Side-chain changes in a minibinder against an Aquisalimonas thioesterase

The target was a thioesterase from an unclassified Aquisalimonas, possibly just one domain of it.

Target sequence: MTRLRTLTECTVLDEWVDYNGHMNDAAYAIPFSKAVEAFIRDLSMDAGYRDREQLTIYTLENHIRYVREAFAGERLQVDMQLVDRDTKRAHVFLRLVDGDGAVRATSEQMLMVIDTSAGRPGRFRGEPLERLEAMAEADRALPVPKEIGRPIGIRRG

Starting binder sequence: SEEERDRKFLEGIQFYNDAQQFLLERIEELFRSGNGNREKIKEAGKAYQLMQELQRELVDDYYKQ

Predicted structure:
């Protein structure tokens, strides 16, 4: 089985759970947000790069699915599959999993590069583009996640 | 114009991304400060989800054409 790329790890904090010991639904966004930040850094698109190139990356779509409850003290990680991309967008599928690989939640996202100087869609270029294409090649053989329902996808044509 | 349509779309996307980031930072702060913040966290979480829903509607409308 091809191992997915791990973007970040977290432990479910005591403050994240309610009186019933269940991770609050609002807390699930925290590890997914940190994972997206890690993805962007892995593309070499840190804050300095974005300022110099006058680019940013916005989420266009995010669909979170809650699969199983999580409890304080559990060690989880966020894994990512790059589902698709073009010159300006990345379609990513994120999974919050425990040490046994059991999925607790998923986040399906479409990300877009924005040219902030022009106020228009931008493009991946240079080293970020090379890294994105390498990720796409590495993930090429992975099956399409079954959790992809209502189509989030790059619409061509 | 198509240029005006694109500009408004991106302004809306920026607005929803900024709102979601703000709400997530607020949620983290409320978790960290503890004591009696449960209702505020619930309301912030609802607002965060609403921003995602409205953003999805904006994107759907933009790509309908």
């Amino acid at each position: 089985m091809t191992r997915l790329r791990t973007l970040t790890e977290c432990t479910v904090l005591d403050e994240w759970v309610d009186y019933n010991g269940h991770m609050n639904d609002a807390a699930y966004a925290i590890p997914f947000s940190k994972a997206v930040e890690a993805f962007i850094r892995d593309l070499s698109m840190d804050a300095g790069y974005r300022d110099r190139e006058q680019l940013t990356i916005y989420t266009l779509e995010n669909h979170i699915r809650y699969v199983r409850e999580a409890f304080a003290g559990e060690r989880l990680q966020v894994d990512m599959q790059l589902v698709d991309r073009d010159t300006k967008r990345a379609h990513v599928f994120l999974r919050l999993v425990d040490g046994d690989g059991a999925v607790r939640a998923t986040s399906e996202q479409m990300l877009m590069v924005i040219d902030t100087s022009a106020g228009r869609p931008g493009r991946f270029r240079g080293e970020p583009l090379e890294r994105l294409e390498a990720m796409a090649e590495a993930d090429r053989a992975l099956p399409v996640p079954k959790e992809i329902g209502r189509p989030i996808g790059i619409r061509r044509g | 114009s198509e240029e005006e349509r694109d500009r408004k779309f991106l302004e809306g996307i920026q607005f929803y991304n900024d709102a979601q980031q703000f709400l997530l930072e607020r949620i983290e702060e409320l978790f960290r400060s503890g004591n009696g913040n449960r209702e505020k966290i619930k309301e912030a979480g609802k607002a965060y989800q609403l921003m995602q829903e409205l953003q999805r509607e904006l994107v759907d409308d933009y790509y309908k054409q």

None of these binders was made or tested, so every structure and binding effect is a computed prediction.

The first mutant carried L10I and L24F, both in the binder's first helix. Leu10 had rested against the target's Ile114, Arg120 and Pro121, and Leu24 against Ala29 and Ile30 of a target helix. Compared with the starting design, the pair produced looser predicted binding. Both new residues kept those contacts, with Ile10 adding Gly119 and Phe24 adding Ser33, but the binder's Asp60 lost a salt bridge to target Arg150. Touching more residues did not ensure a better fit, and the starting design remained the parent sequence.

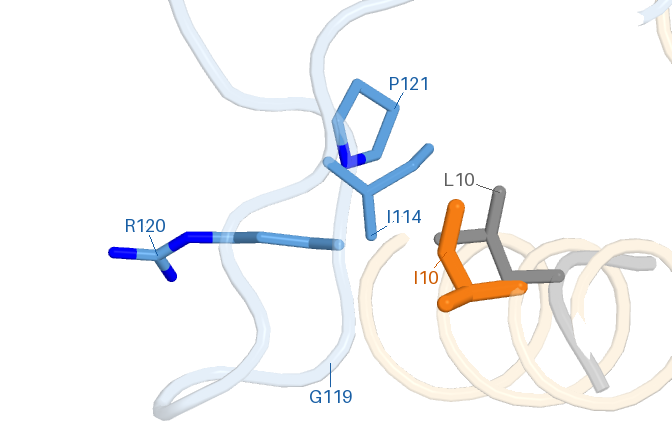
L10I is shown beside Ile114, Gly119, Arg120 and Pro121, with the old side chain gray, the new one orange and target residues blue. Throughout, dashed lines are the polar contacts of just the one model drawn; the description keeps to bonds found in a majority of the models.

The next mutant combined L24K and E28L. Near Leu24, the binder's Glu28 had lain against target Ile30 and formed a salt bridge with Lys34. These changes seemed to hurt predicted binding badly and were dropped. Lys24 hydrogen-bonded to Ser33 but left Ile30, while Leu28 could not keep the salt bridge. Placing a charge on a nonpolar patch and removing a charge pair may both have been costly.

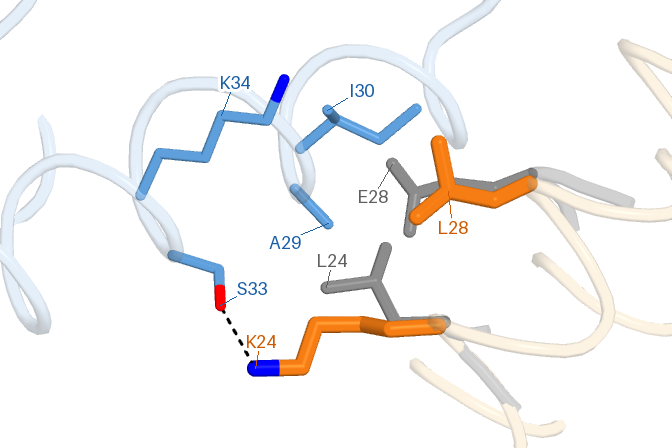
L24K and E28L are shown with target Ala29, Ile30, Ser33 and Lys34.

I13L and N35K came next. The binder's Ile13 had sat against Tyr58 and Leu60 on a target strand, while Asn35, in the loop between the binder's helices, had no lasting partner. Predicted binding was better than that of the parent sequence. Leu13 kept the same neighbors, and the longer Lys35 reached the backbone of target Asp14 with a hydrogen bond, plausibly anchoring the loop. Elsewhere, binder Arg56 gained a salt bridge to Glu61 while Asp60 lost its own to Arg150. Both changes were carried forward.

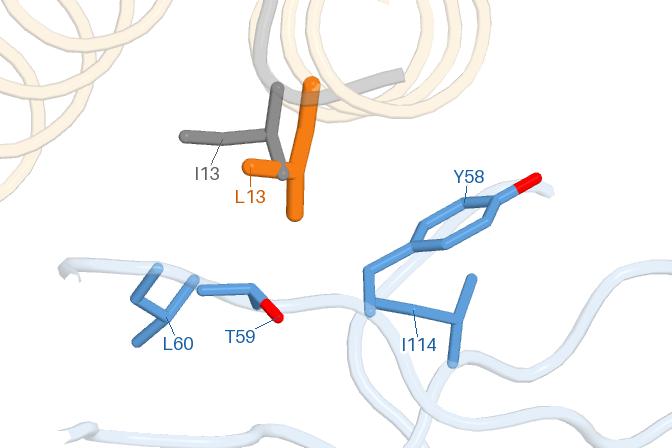
I13L is shown with target Tyr58, Thr59, Leu60 and Ile114.

N17H and F31L both altered the first helix. Asn17 had touched target Tyr58 and hydrogen-bonded to the backbone of Thr59, and Phe31 had nestled among the target's Glu15, Trp16, Asn24, Ala27 and Ile30. With this pair, modelled binding came out much weaker than for the parent sequence. His17 lost the backbone bond, perhaps because a ring could not reproduce the amide's geometry, and the smaller Leu31 no longer reached Asn24 or Ile30. This mutant alone could not apportion the damage.

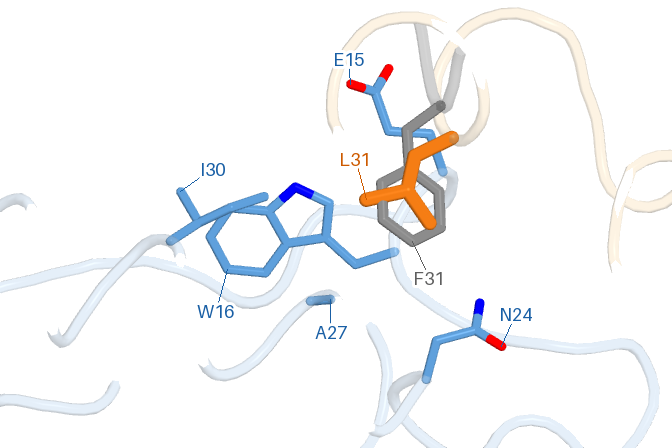
F31L is shown with target Glu15, Trp16, Asn24, Ala27 and Ile30.

Another mutant joined L24F to Q52N. Leu24 covered target Ala29 and Ile30, while Gln52, in the binder's second helix, only grazed Asn62. Against the parent sequence, the pair produced far looser predicted binding. Asn52 gained a hydrogen bond to the Asn62 backbone and Phe24 again reached Ser33, but the salt bridge from binder Arg56 to Glu61 disappeared. Two setbacks sharing L24F suggested that the ring was too bulky here, although it was never tried alone.

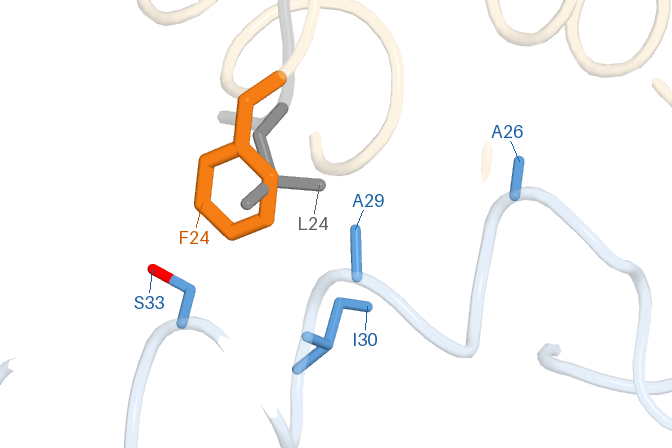
L24F is shown with target Ala26, Ala29, Ile30 and Ser33.

R56K and V59T lay in the second helix, facing the target strand. Arg56 had paired with target Glu61, and Val59 had leaned on Leu60. The changes seemed to help predicted binding, and both entered the parent sequence. Lys56 touched Glu61 without a salt bridge. Thr59, shaped like valine but bearing a hydroxyl, kept the Leu60 contact and hydrogen-bonded to its backbone, as binder Gln55 ceased to do. The binder's Phe9 also settled against Leu60, so the gain may have come from better overall seating.

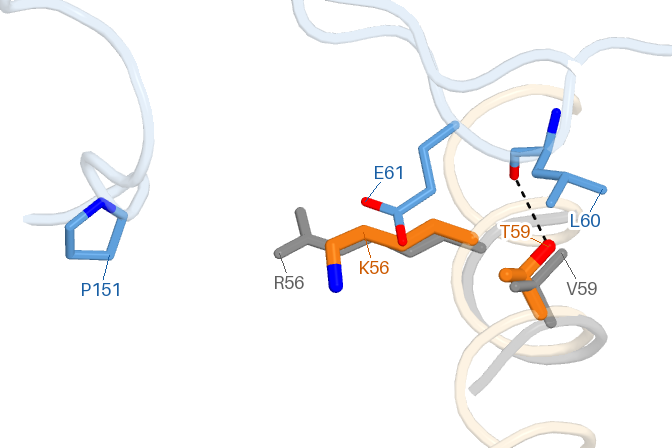
R56K and V59T are shown with target Leu60, Glu61 and Pro151.

D6N and Q49L followed. Asp6, early in the first helix, had contacted target Arg120 and Pro121, while Gln49, in the second, only brushed Tyr66. Computed binding was worse than that of the parent sequence. Asn6 held no stable contact, and Leu49 stayed peripheral. The likeliest explanation was that a neutral amide lacked aspartate's attraction to the arginine.

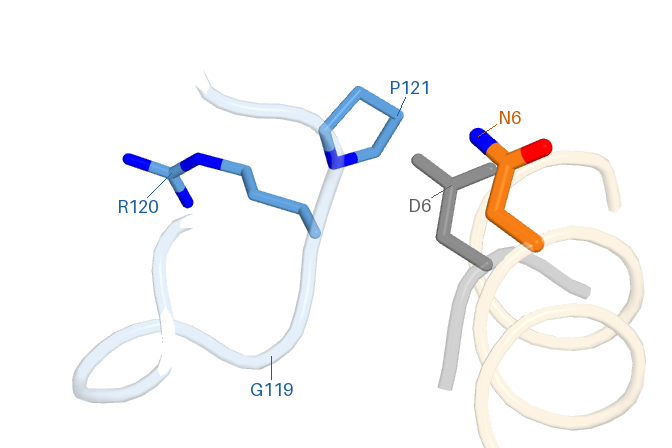
D6N is shown with target Gly119, Arg120 and Pro121.

F31L was then paired with Q49E, changing the binder's ring beside target Trp16 and its glutamine at the edge of Tyr66. Predicted binding came out about equal to that of the parent sequence, which was retained. Leu31 again lost Asn24 and Ile30, but Glu49 hydrogen-bonded to Tyr66 and binder Arg32 came against Glu15. Either leucine sufficed or these gains offset its cost, which shifted suspicion for the earlier large loss toward N17H.

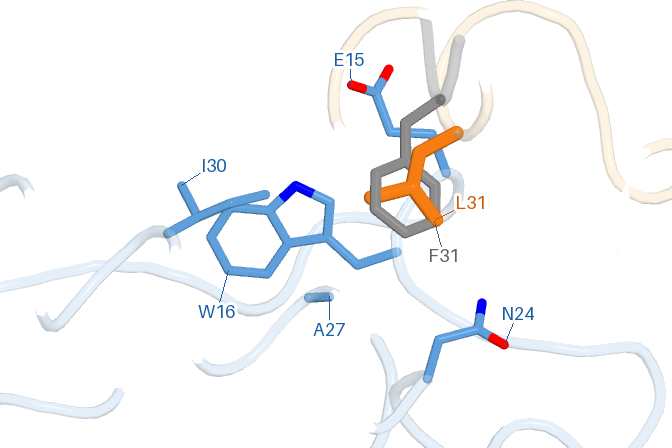
F31L is shown among target Glu15, Trp16, Asn24, Ala27 and Ile30.

The next mutant held N17H and L24Y. Asn17 had bonded to the target's Thr59 backbone, and Leu24 had covered Ala29 and Ile30. Relative to the parent sequence, the pair produced much looser modelled binding. His17 again lacked the hydrogen bond, and Tyr24 gave up Ala29 while reaching Ser33. Both sites appeared to prefer their smaller original residues, though their effects could not be separated.

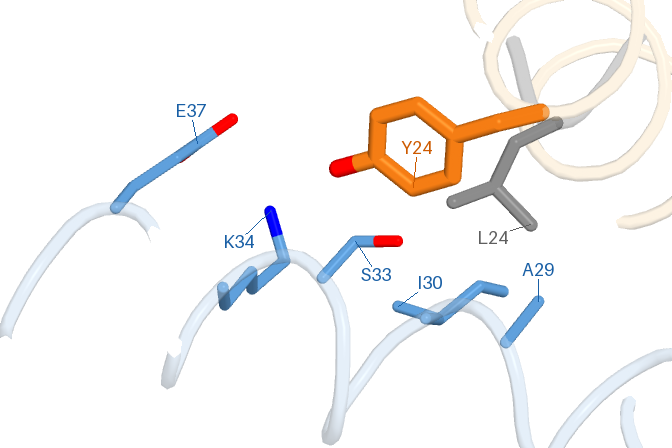
L24Y is shown with target Ala29, Ile30, Ser33, Lys34 and Glu37.

E28R and R32E reversed two charges late in the first helix. In the parent sequence, Glu28 lay against target Ile30 and Arg32 made only glancing contact with Glu15. The swap seemed to hurt predicted binding. Arg28 still touched Ile30, but Glu32 had no lasting partner, and binder Lys35 lost a hydrogen bond it had by then formed to the Val17 backbone. Repulsion was a plausible cause, since Arg28 lay near target Lys34 and Glu32 near Glu15.

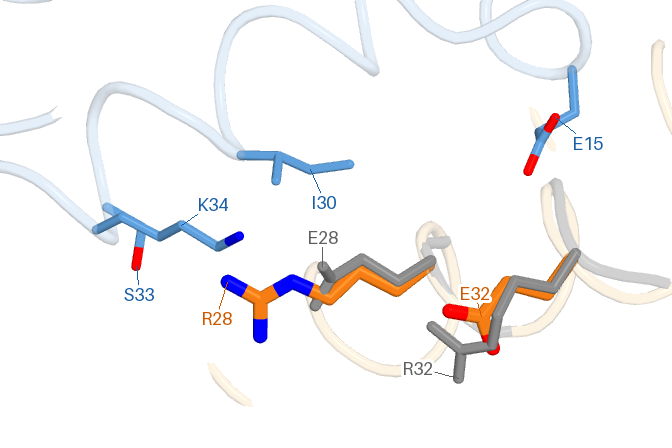
E28R and R32E are shown with target Glu15, Ile30, Ser33 and Lys34.

Q21K and K56Y changed one residue in each helix. Gln21 had skimmed target Ser33, and Lys56 had rested on Glu61. Predicted binding afterward was worse than that of the parent sequence. Lys21 found no regular partner, Tyr56 still touched Glu61, and binder Phe9 left Leu60. A positive side chain probably suited the acidic Glu61 better than a neutral ring did.

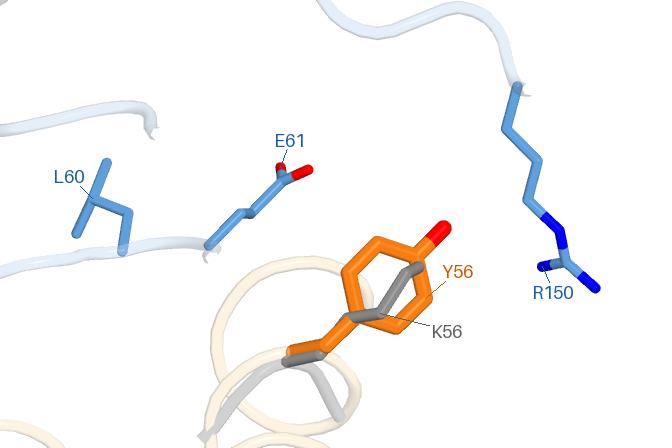
K56Y is shown with target Leu60, Glu61 and Arg150.

I27Y and K35R were tried together. Ile27, in the first helix, had sat on target Ala26, and the loop's Lys35 had bonded to the backbones of Asp14 and Val17. Computed binding came out far weaker than for the parent sequence. The complex could not be modelled reliably, so no new contacts could be read. Tyrosine may have been too large for the space over Ala26, but the arginine could not be cleared of blame.

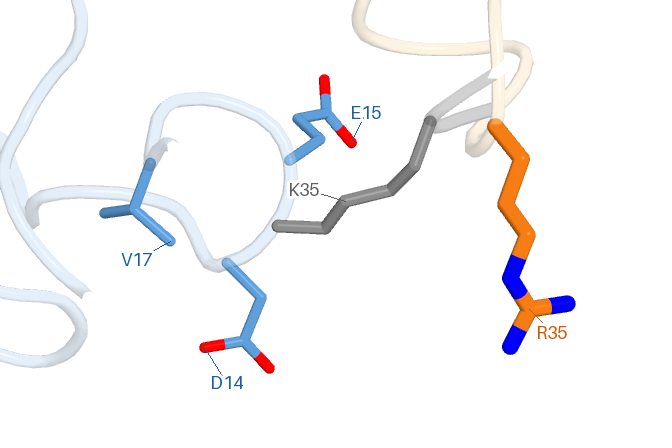
K35R is shown with target Asp14, Glu15 and Val17, with the mutant laid onto the parent sequence's pose.

Q55Y and D60K both fell in the second helix. Gln55 had touched target Leu60 and hydrogen-bonded to the Thr59 backbone, while Asp60 sat near the similarly charged Glu61. Compared with the parent sequence, they produced far looser predicted binding. No trustworthy placement of the binder emerged, leaving the cause uncertain. Lysine might have eased the repulsion, but a bulky tyrosine could well have disrupted the close approach to the strand.

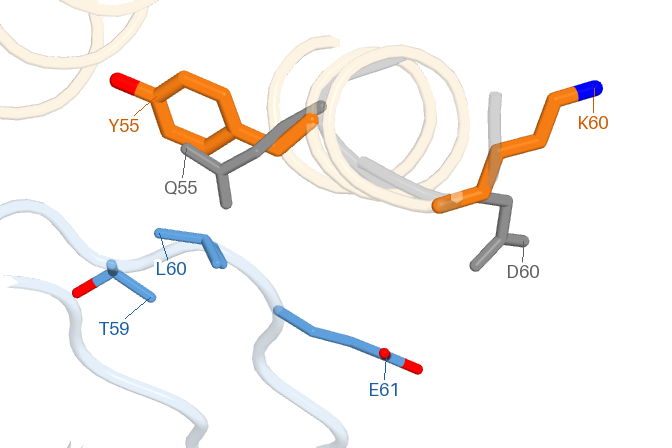
Q55Y and D60K are shown with target Thr59, Leu60 and Glu61.

I27V and K35E revisited the binder's contacts with target Ala26 and with the Asp14 and Val17 backbones. These changes seemed to hurt predicted binding. Val27 still touched Ala26, but Glu35 made no persistent contact. A carboxylate cannot donate hydrogen bonds to backbone carbonyls, and the target's acidic Asp14 and Glu15 may also have repelled it.

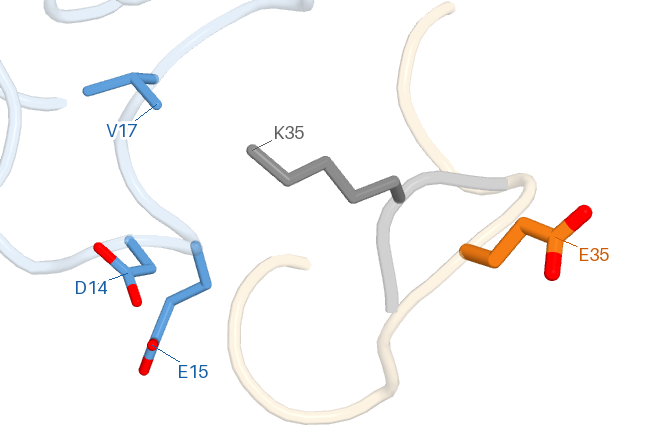
K35E is shown with target Asp14, Glu15 and Val17.

F31L returned alongside T59V. The binder's Phe31 had filled the site by target Trp16, and its Thr59 had bonded to the Leu60 backbone. Modelled binding was on par with that of the parent sequence, which stayed in place. Leu31 made its usual reduced contacts. Val59 lost the hydrogen bond, but binder Gln55 regained its own to Leu60, perhaps compensating. Neither the ring nor the hydroxyl appeared essential.

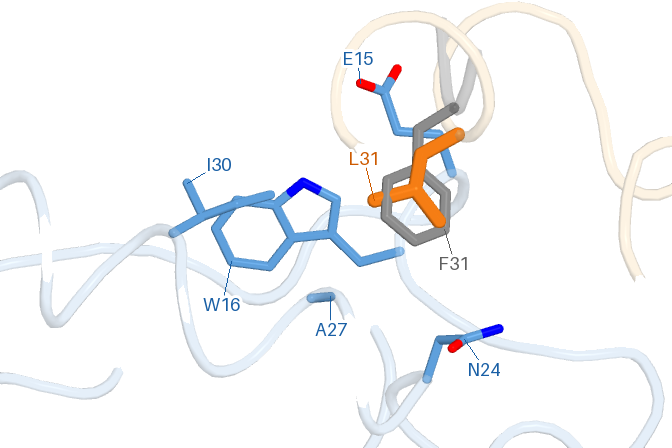
F31L is shown against target Glu15, Trp16, Asn24, Ala27 and Ile30.

E3I and L10V lay near the binder's N-terminus. Glu3 had hardly touched target Arg120, while Leu10 contacted Ile114, Gly119 and Arg120. With these changes, predicted binding came out stronger than for the parent sequence, and both were kept. Ile3 lay against Arg120, and Val10 preserved leucine's contacts. The binder's Asp6 gained a salt bridge to Arg120, and its Arg7 a hydrogen bond to the Ala118 backbone. The smaller valine may have let the helix settle closer while isoleucine covered the arginine's nonpolar stem.

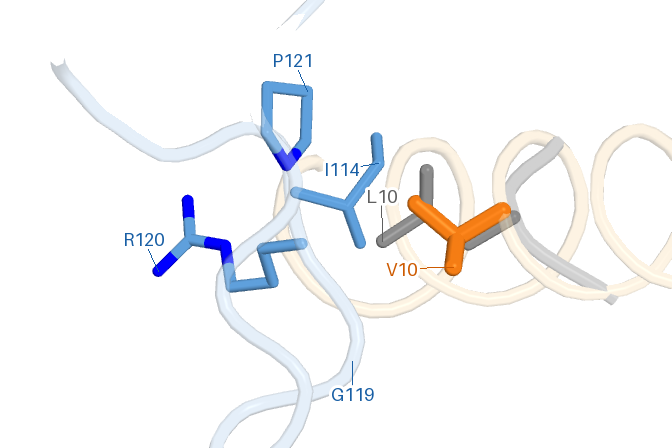
L10V is shown with target Ile114, Gly119, Arg120 and Pro121.

R7Q was combined with Q49E. The binder's Arg7 had bonded to the backbone of Ala118 in a target loop, and Gln49 had grazed Tyr66. Against the parent sequence, the pair produced equivalent predicted binding and was not adopted. Gln7 kept the hydrogen bond and Glu49 remained marginal, suggesting that position 7 needed a donor more than a charge.

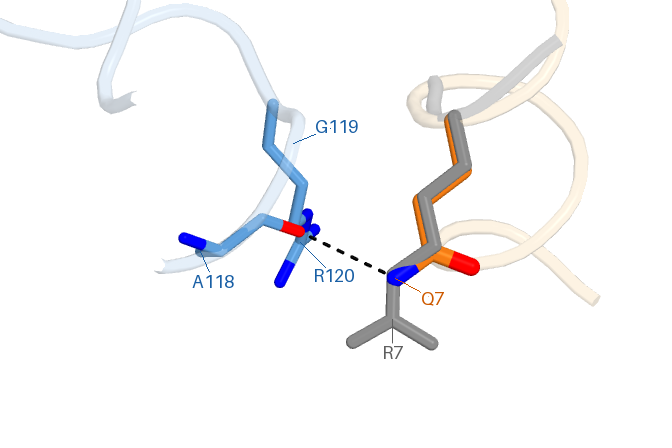
R7Q is shown with target Ala118, Gly119 and Arg120.

The best design overall carried E3I, L10V, I13L, N35K, R56K and V59T. It was predicted to bind far better than the starting design, with a confidently modelled interface.

Final binder sequence: SEIERDRKFVEGLQFYNDAQQFLLERIEELFRSGKGNREKIKEAGKAYQLMQELQKELTDDYYKQ

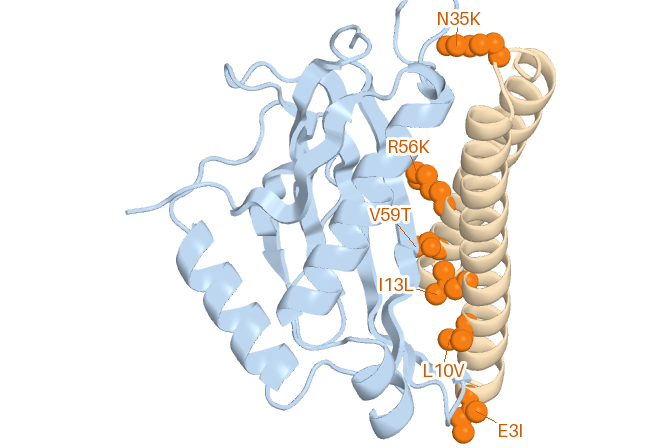
The final complex is shown with the target pale blue, the binder pale orange and the side chains that differ from the start as orange spheres.

Because changes came in pairs, the preferences at individual positions remained inferences. Along the target strand from Tyr58 to Glu61, the predictions favored nonpolar packing from binder Phe9 and Leu13, backbone hydrogen bonds from the amides of Asn17 and Gln55, a positive residue at 56, and threonine or valine at 59. Around target Arg120, they favored binder Ile3, an acidic Asp6, a hydrogen-bond donor at 7 and a compact Val10.

On the target's helical face, the predictions favored aliphatic Ile27 and Leu24 over Ala26, Ala29 and Ile30, with phenylalanine or leucine at binder position 31 beside Trp16. The binder's loop did best with Lys35 reaching the target backbone at Asp14 and Val17. The predictions argued against rings at binder positions 17, 24, 27, 55 and 56, lysine at 24, an acid at 35, and reversing the charges at 28 and 32.